User: The target is an MJ0042 family finger-like domain-containing protein from Actinomycetes.

Target sequence: MDPTGDNPTRDPVAHGYQEAYQDGNALAGPLAEIFAVDVTAAVSRCAHCRSEGPVAGLRVYGRATALVARCPHCDGVVLRLVRAPDTAWLDMSGSLALAVPLGRA

Starting antibody, with heavy (HC) and light (LC) chains each numbered sequentially: VH: EVQLQESGPSLVKPSQTLSLTCSVTGDSITRNLWNWIRKFPGNKLEYMGYIDEYGDTFYNPSLESRISITRDTSKNQYYLQLNSVTTEDTATYFCARFDYRTLLLYWGQGTTLTVSS VL: QAVVTQESALTTSPGETVTLTCRSSTGAVTEENGANWVQEKPDHLFTGLIGGISNRMPGVPARFSGSLIGDKAALTITGAQTEDEAIYFCALRYDRVWVFGGGTKLTVL

Predicted complex (target, then binder):
Amino acid sequence: MDPTGDNPTRDPVAHGYQEAYQDGNALAGPLAEIFAVDVTAAVSRCAHCRSEGPVAGLRVYGRATALVARCPHCDGVVLRLVRAPDTAWLDMSGSLALAVPLGRA
Amino acid sequence: EVQLQESGPSLVKPSQTLSLTCSVTGDSITRNLWNWIRKFPGNKLEYMGYIDEYGDTFYNPSLESRISITRDTSKNQYYLQLNSVTTEDTATYFCARFDYRTLLLYWGQGTTLTVSS
Amino acid sequence: QAVVTQESALTTSPGETVTLTCRSSTGAVTEENGANWVQEKPDHLFTGLIGGISNRMPGVPARFSGSLIGDKAALTITGAQTEDEAIYFCALRYDRVWVFGGGTKLTVL
Repeated sequence: MDPTGDNPTRDPVAHGYQEAYQDGNALAGPLAEIFAVDVTAAVSRCAHCRSEGPVAGLRVYGRATALVARCPHCDGVVLRLVRAPDTAWLDMSGSLALAVPLGRA
Repeated sequence: EVQLQESGPSLVKPSQTLSLTCSVTGDSITRNLWNWIRKFPGNKLEYMGYIDEYGDTFYNPSLESRISITRDTSKNQYYLQLNSVTTEDTATYFCARFDYRTLLLYWGQGTTLTVSS
Repeated sequence: QAVVTQESALTTSPGETVTLTCRSSTGAVTEENGANWVQEKPDHLFTGLIGGISNRMPGVPARFSGSLIGDKAALTITGAQTEDEAIYFCALRYDRVWVFGGGTKLTVL
């Protein structure tokens, strides 16, 4: 397989040579289209196993239009973001709560 | 209580596709992770992959080119396909639920599948 | 790929306390490895015992407990019974892949 994951005849994001995950900072750009504050510093509580940690600590998989952030402890989906042309769908059912810093944070 | 039962042929010829069904009662396959694991002769276990509550899959990189896991939520069943089998794929195949809350694997009954000419 | 190592065999007697260990080649076992213990009895009867290092499956006798001891995951049977004779596998998770040890054959004499 292409060691760089770059293949001129294939979509480089779509094939199995892609790294396993990115940390939750990969969500910063996509989530900035939805929230006025930077939620990657927010603390999320996993609805599945109840562990807590920053959104930045989630394991993010997938492509630019479909991102899945998984809990590092149980691998359950905490956030799922799907972008359509006129709508972004943010599934937060895997998160019990987000503790979002307010103000100049 | 959740129950998982594997079914399918007990014999498959080399180069063919192995196909197994896991029938689930007592829980919905739209919750938690649904796994396939196999045990080779000699007590060697190999994790094969899962299908999650959204229907998204993850495969062990060792099997990535040959494995497919799918589901039918209306039947509460999920499936394993393994292509291009060899005698080295002879094993007992288990389906298993990974429970997100308890972090436990709930194992099926196991079904022995032999790959032989 | 990570290697998970267990004792190949242990012998104990009824009433004794025995501890099985589960070592990761990558370093100390962590919460993210989510140590799972499964018991195998004849005819591939797999019964989950412990997950998430220490969470006991409902219906599993209280004599079974899971913990971290030093760098390893451990399964302790406090007051072993003759029916505990079985093969015990541990599994550690690495980046969504479970890696199993070779199993410990526990003999109860």

Reply: All structures and binding outcomes here are computational predictions, and none has been measured.

User: What happens with glutamate in place of HC Asp56 and serine in place of HC Tyr100?

Reply: The pair is far inferior by the score, with no reliable pose. Asp56 forms a salt bridge with target Arg80, while Tyr100, in CDR-H3, rests against target His48, Cys74 and Gly76. Serine probably cannot fill that space, though either swap could be responsible.

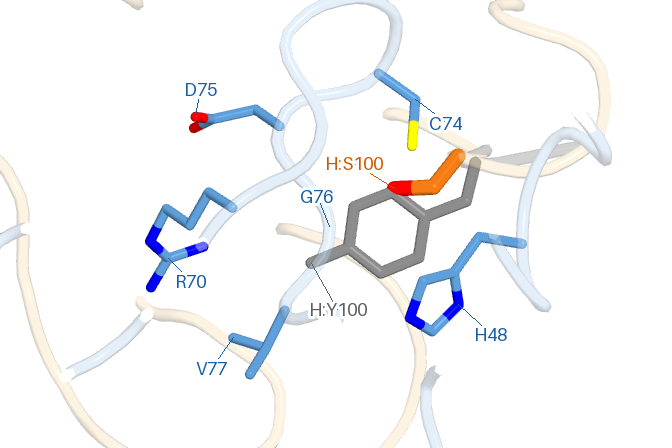
Serine in place of HC Tyr100, overlaid on the earlier pose near His48 and Cys74, with the old side chain gray, the new orange and the target blue. Throughout, dashed lines are the polar contacts of just the one model drawn; the discussion ignores those that don't recur across predictions.

User: And lysine in place of LC Arg96?

Reply: By the score, it is far inferior. This CDR-L3 arginine lies against target Tyr61 and Asp75, and lysine gives no dependable pose. Both are positive, so arginine's flat, hydrogen-bonding tip may be what matters.

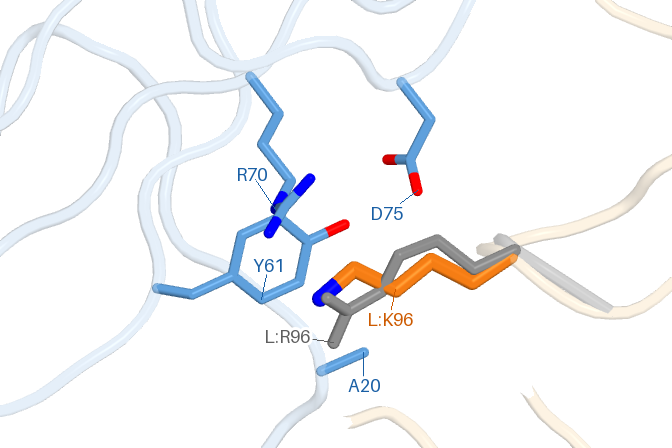
Lysine in place of LC Arg96, overlaid near target Tyr61 and Asp75.

User: What about glycine in place of LC Asp95 with glutamine in place of LC Arg96?

Reply: That variant is also far inferior, and its placement is uncertain. Glycine removes the side chain touching target Tyr21, and glutamine lacks arginine's reach and charge. Their effects cannot be separated.

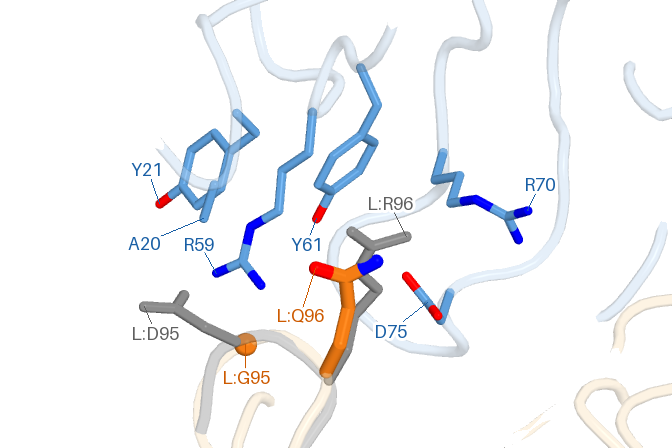
Glycine and glutamine in place of LC Asp95 and Arg96, overlaid near target Tyr21 and Tyr61.

User: Suppose we put arginine in place of LC Glu32 and threonine in place of LC Ile53?

Reply: The result is inferior by the score, without a trustworthy pose. Glu32, in CDR-L1, pairs with target Arg59 and touches Pro72, whereas Ile53 has no consistent contact. Charge reversal is the likelier cause.

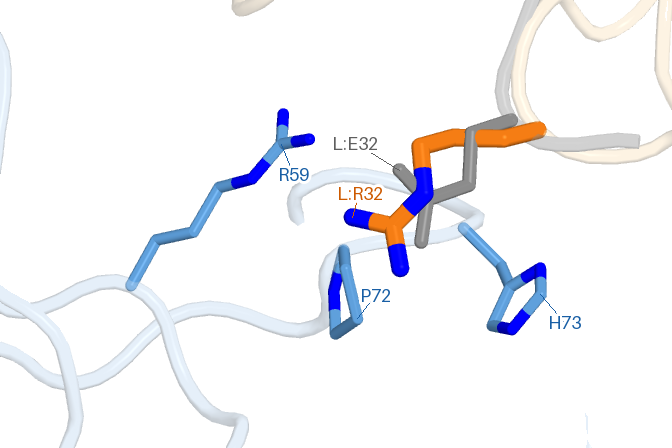
Arginine in place of LC Glu32, overlaid near target Arg59 and Pro72.

User: How does methionine in place of HC Phe98 fare?

Reply: It is inferior, and no clear pose emerges. The CDR-H3 phenylalanine sits against target Cys74. Methionine is hydrophobic too, so the rigid ring may simply fit better.

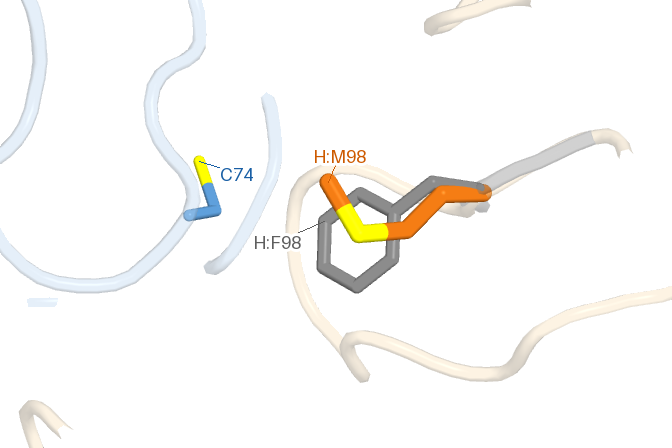
Methionine in place of HC Phe98, overlaid near target Cys74.

User: And glutamate in place of HC Tyr54 with aspartate in place of HC Tyr100?

Reply: Together they are far inferior by the score, leaving the pose unresolved. Tyr54, in CDR-H2, covers target Val77, Arg80 and Asp91 and hydrogen-bonds to that aspartate. Two packing rings become acids, and Glu54 might repel Asp91.

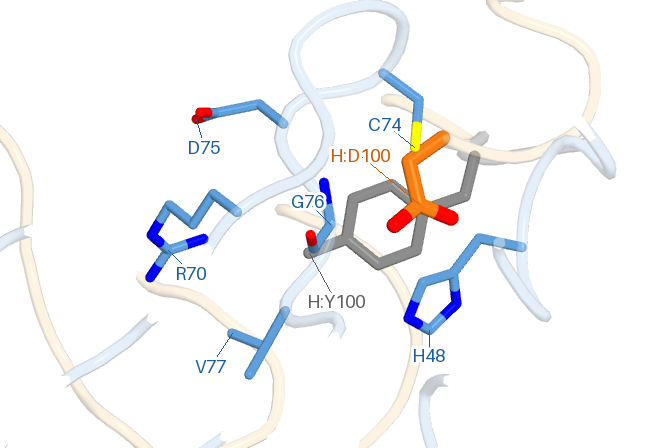
Aspartate in place of HC Tyr100, overlaid near target His48, Cys74 and Gly76.

User: What about tyrosine in place of HC Asp56 and lysine in place of LC Arg93?

Reply: This pair is superior by the score and becomes the best design so far. Tyr56 trades the salt bridge to target Arg80 for a hydrogen bond, and packs against Asp11, Val68 and Arg80.

In CDR-L3, Arg93 hydrogen-bonded to the backbone of target Pro72, His73 and Cys74. Lysine keeps only the His73 bond but adds a salt bridge to Asp75, which loses its bond to HC Tyr50. Broader packing and the new charge pair could each contribute.

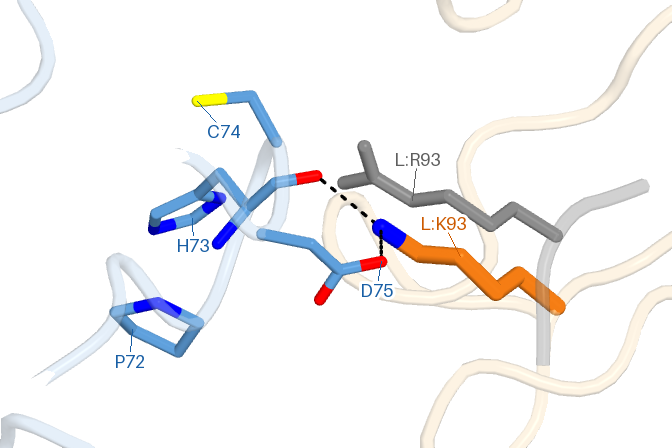
Lysine in place of LC Arg93, beside target His73 and Asp75.

User: With those kept, what does tyrosine in place of HC Asp52 do?

Reply: It is far inferior, with no credible pose. The swap removes a CDR-H2 salt bridge to target Arg70, and the bulky ring may also crowd the site.

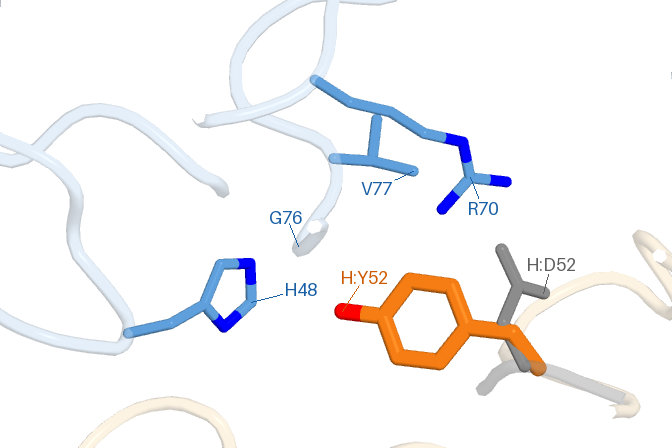
Tyrosine in place of HC Asp52, overlaid near target Arg70.

User: And serine in place of HC Gly55 with phenylalanine in place of HC Tyr59?

Reply: The score rates this superior, so both CDR-H2 swaps join the best design so far. Gly55 grazed target Asp6, and serine grazes Thr9. Tyr59 had no lasting contact, but phenylalanine meets target His15 and bonds to Gln18 through its backbone.

HC Tyr50 also gains packing on target Arg70, while HC Arg71 loses a salt bridge to Asp6. The target's N-terminal stretch may settle differently, but neither swap can be credited alone.

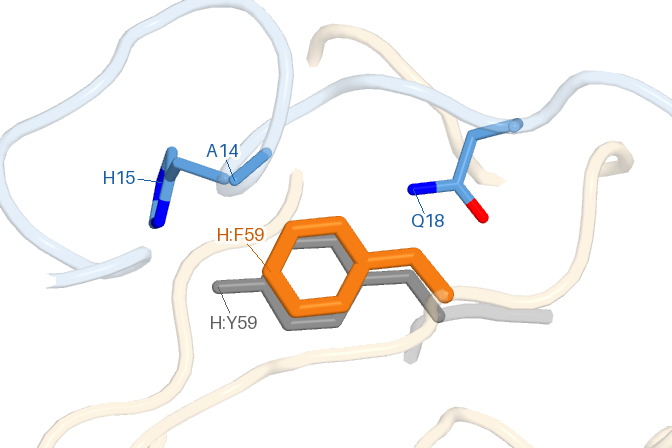
Phenylalanine in place of HC Tyr59, beside target His15 and Gln18.

User: What about histidine in place of HC Ser55 and tryptophan in place of HC Tyr100?

Reply: That combination is far inferior and yields no reliable pose. Both side chains grow, one near target Thr9 and the other at His48, Cys74 and Gly76, so crowding at either is plausible.

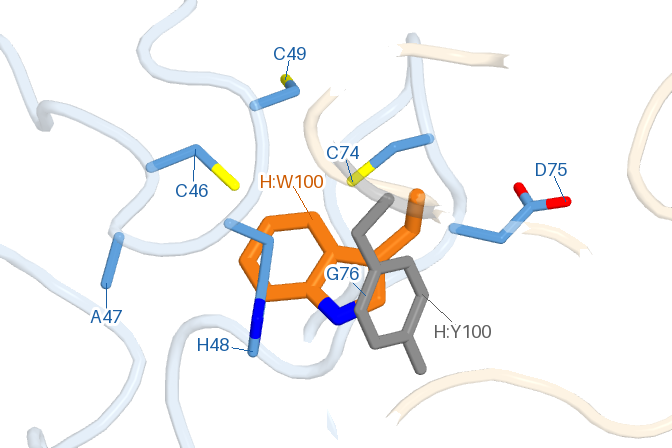
Tryptophan in place of HC Tyr100, overlaid near target His48 and Cys74.

User: How about phenylalanine in place of HC Tyr50?

Reply: Superior by the score, it becomes the best design so far. This CDR-H2 ring still lies against target Arg70, though its hydrogen bond to that residue is gone. LC Arg96 also no longer sits close to Arg70, which may ease repulsion between their positive charges.

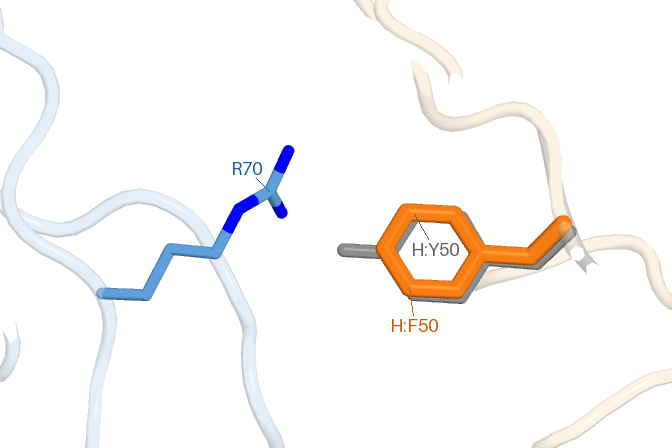
Phenylalanine in place of HC Tyr50, beside target Arg70.

User: And glutamate in place of HC Thr57 with asparagine in place of LC Arg96?

Reply: The pair is far inferior, and the pose moves. Thr57's backbone bonds to target Gln18, whereas glutamate engages His15. Arg96 by now hydrogen-bonds to target Tyr61 and the backbone of Tyr17 and Glu19. Asparagine keeps the Tyr61 bond and touches Asp75, but loses both backbone bonds.

HC Tyr56 and Phe59 also release target Tyr17 and Gln18, respectively. Despite some new contacts, a looser hold on this loop may explain the drop.

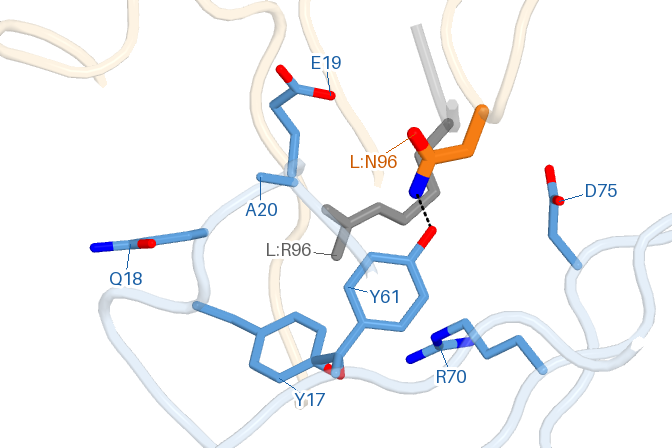
Asparagine in place of LC Arg96, with target Tyr17, Glu19, Tyr61 and Asp75.

User: What about phenylalanine in place of HC Tyr100 and proline in place of LC Arg96?

Reply: By the score this is far inferior, with no dependable pose. Phenylalanine retains a ring for target His48 and Cys74, but proline cannot supply arginine's hydrogen bonds and constrains the loop. Proline is the stronger suspect, though neither is isolated.

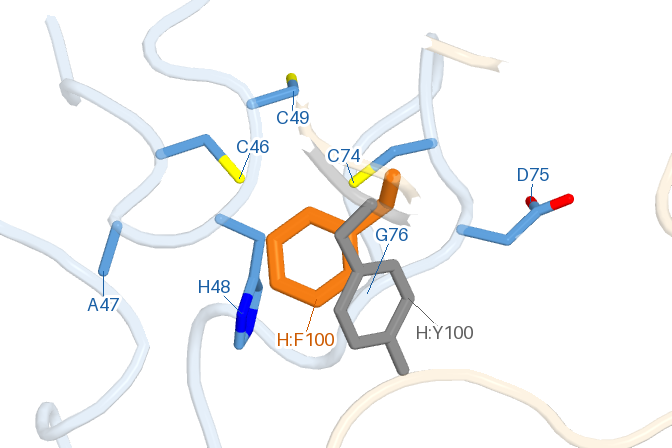
Phenylalanine in place of HC Tyr100, overlaid near target His48 and Cys74.

User: And aspartate in place of HC Tyr54 with tyrosine in place of LC Asp95?

Reply: These are far inferior too, and the placement is uncertain. Tyr54 covers target Val77 and Arg80 and bonds to Asp91 and Ser93, which a short acid is unlikely to match. Asp95 touches target Tyr21 and bonds to Tyr61, where a ring may not fit.

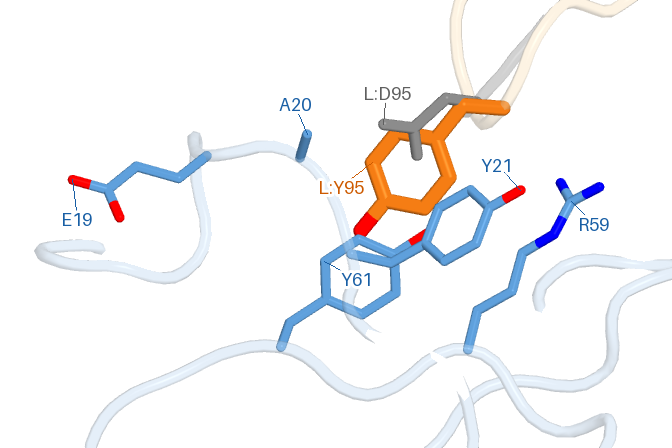
Tyrosine in place of LC Asp95, overlaid near target Tyr21 and Tyr61.

User: What does arginine in place of LC Glu32 do alone?

Reply: It is far inferior by the score. Contact with target Pro72 survives, but the salt bridge to Arg59 becomes a meeting of positive charges. HC Tyr56 and LC Arg96 also lose target Tyr17. Repulsion would fit both trials with this swap.

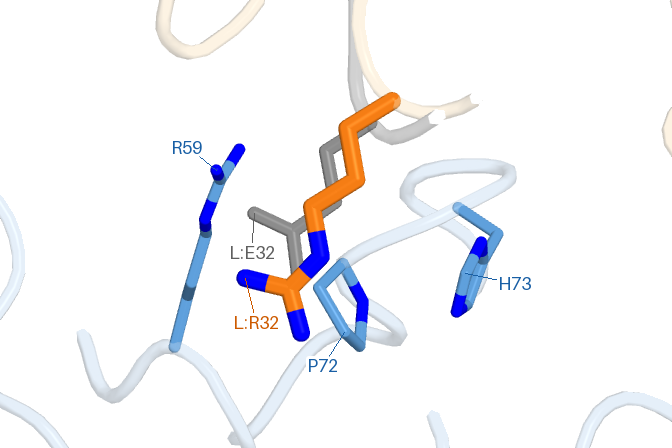
Arginine in place of LC Glu32, beside target Arg59 and Pro72.

User: Which design is best overall, and what does this target want?

Reply: The best carries HC Phe50, Ser55, Tyr56 and Phe59 with LC Lys93. It is far superior to the start by the score, with a confidently predicted interface.

Its sequence: VH: EVQLQESGPSLVKPSQTLSLTCSVTGDSITRNLWNWIRKFPGNKLEYMGFIDEYSYTFFNPSLESRISITRDTSKNQYYLQLNSVTTEDTATYFCARFDYRTLLLYWGQGTTLTVSS VL: QAVVTQESALTTSPGETVTLTCRSSTGAVTEENGANWVQEKPDHLFTGLIGGISNRMPGVPARFSGSLIGDKAALTITGAQTEDEAIYFCALKYDRVWVFGGGTKLTVL

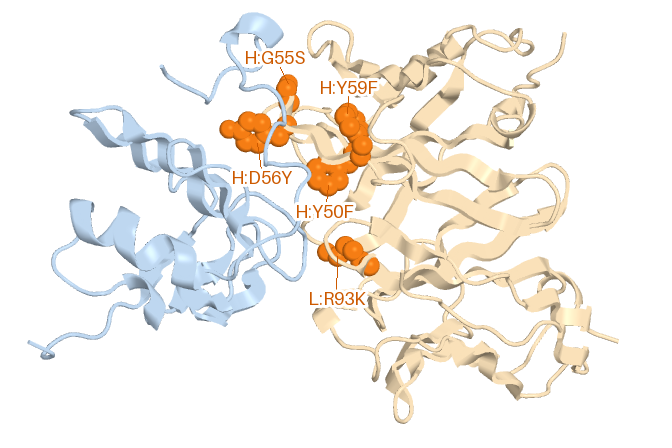
The final complex, with the target pale blue, the binder pale orange and changed side chains as orange spheres.

The predictions favor acids facing two target arginines: HC Asp52 at Arg70 and LC Glu32 at Arg59. They favor arginine at LC 96, reaching target Tyr61 and the backbone of Tyr17 and Glu19, and phenylalanine at HC 50 and 98, against target Arg70 and Cys74.

With support only from paired swaps, they also favor HC Tyr54 and Tyr56 around target Arg80, HC Tyr100 by His48, HC Phe59 near Gln18, LC Lys93 at Asp75 and LC Asp95 by Tyr21.

They argue against a positive charge at LC 32, a bulky neutral residue at HC 52, and assuming that similar side chains can stand in for LC Arg96 or HC Phe98.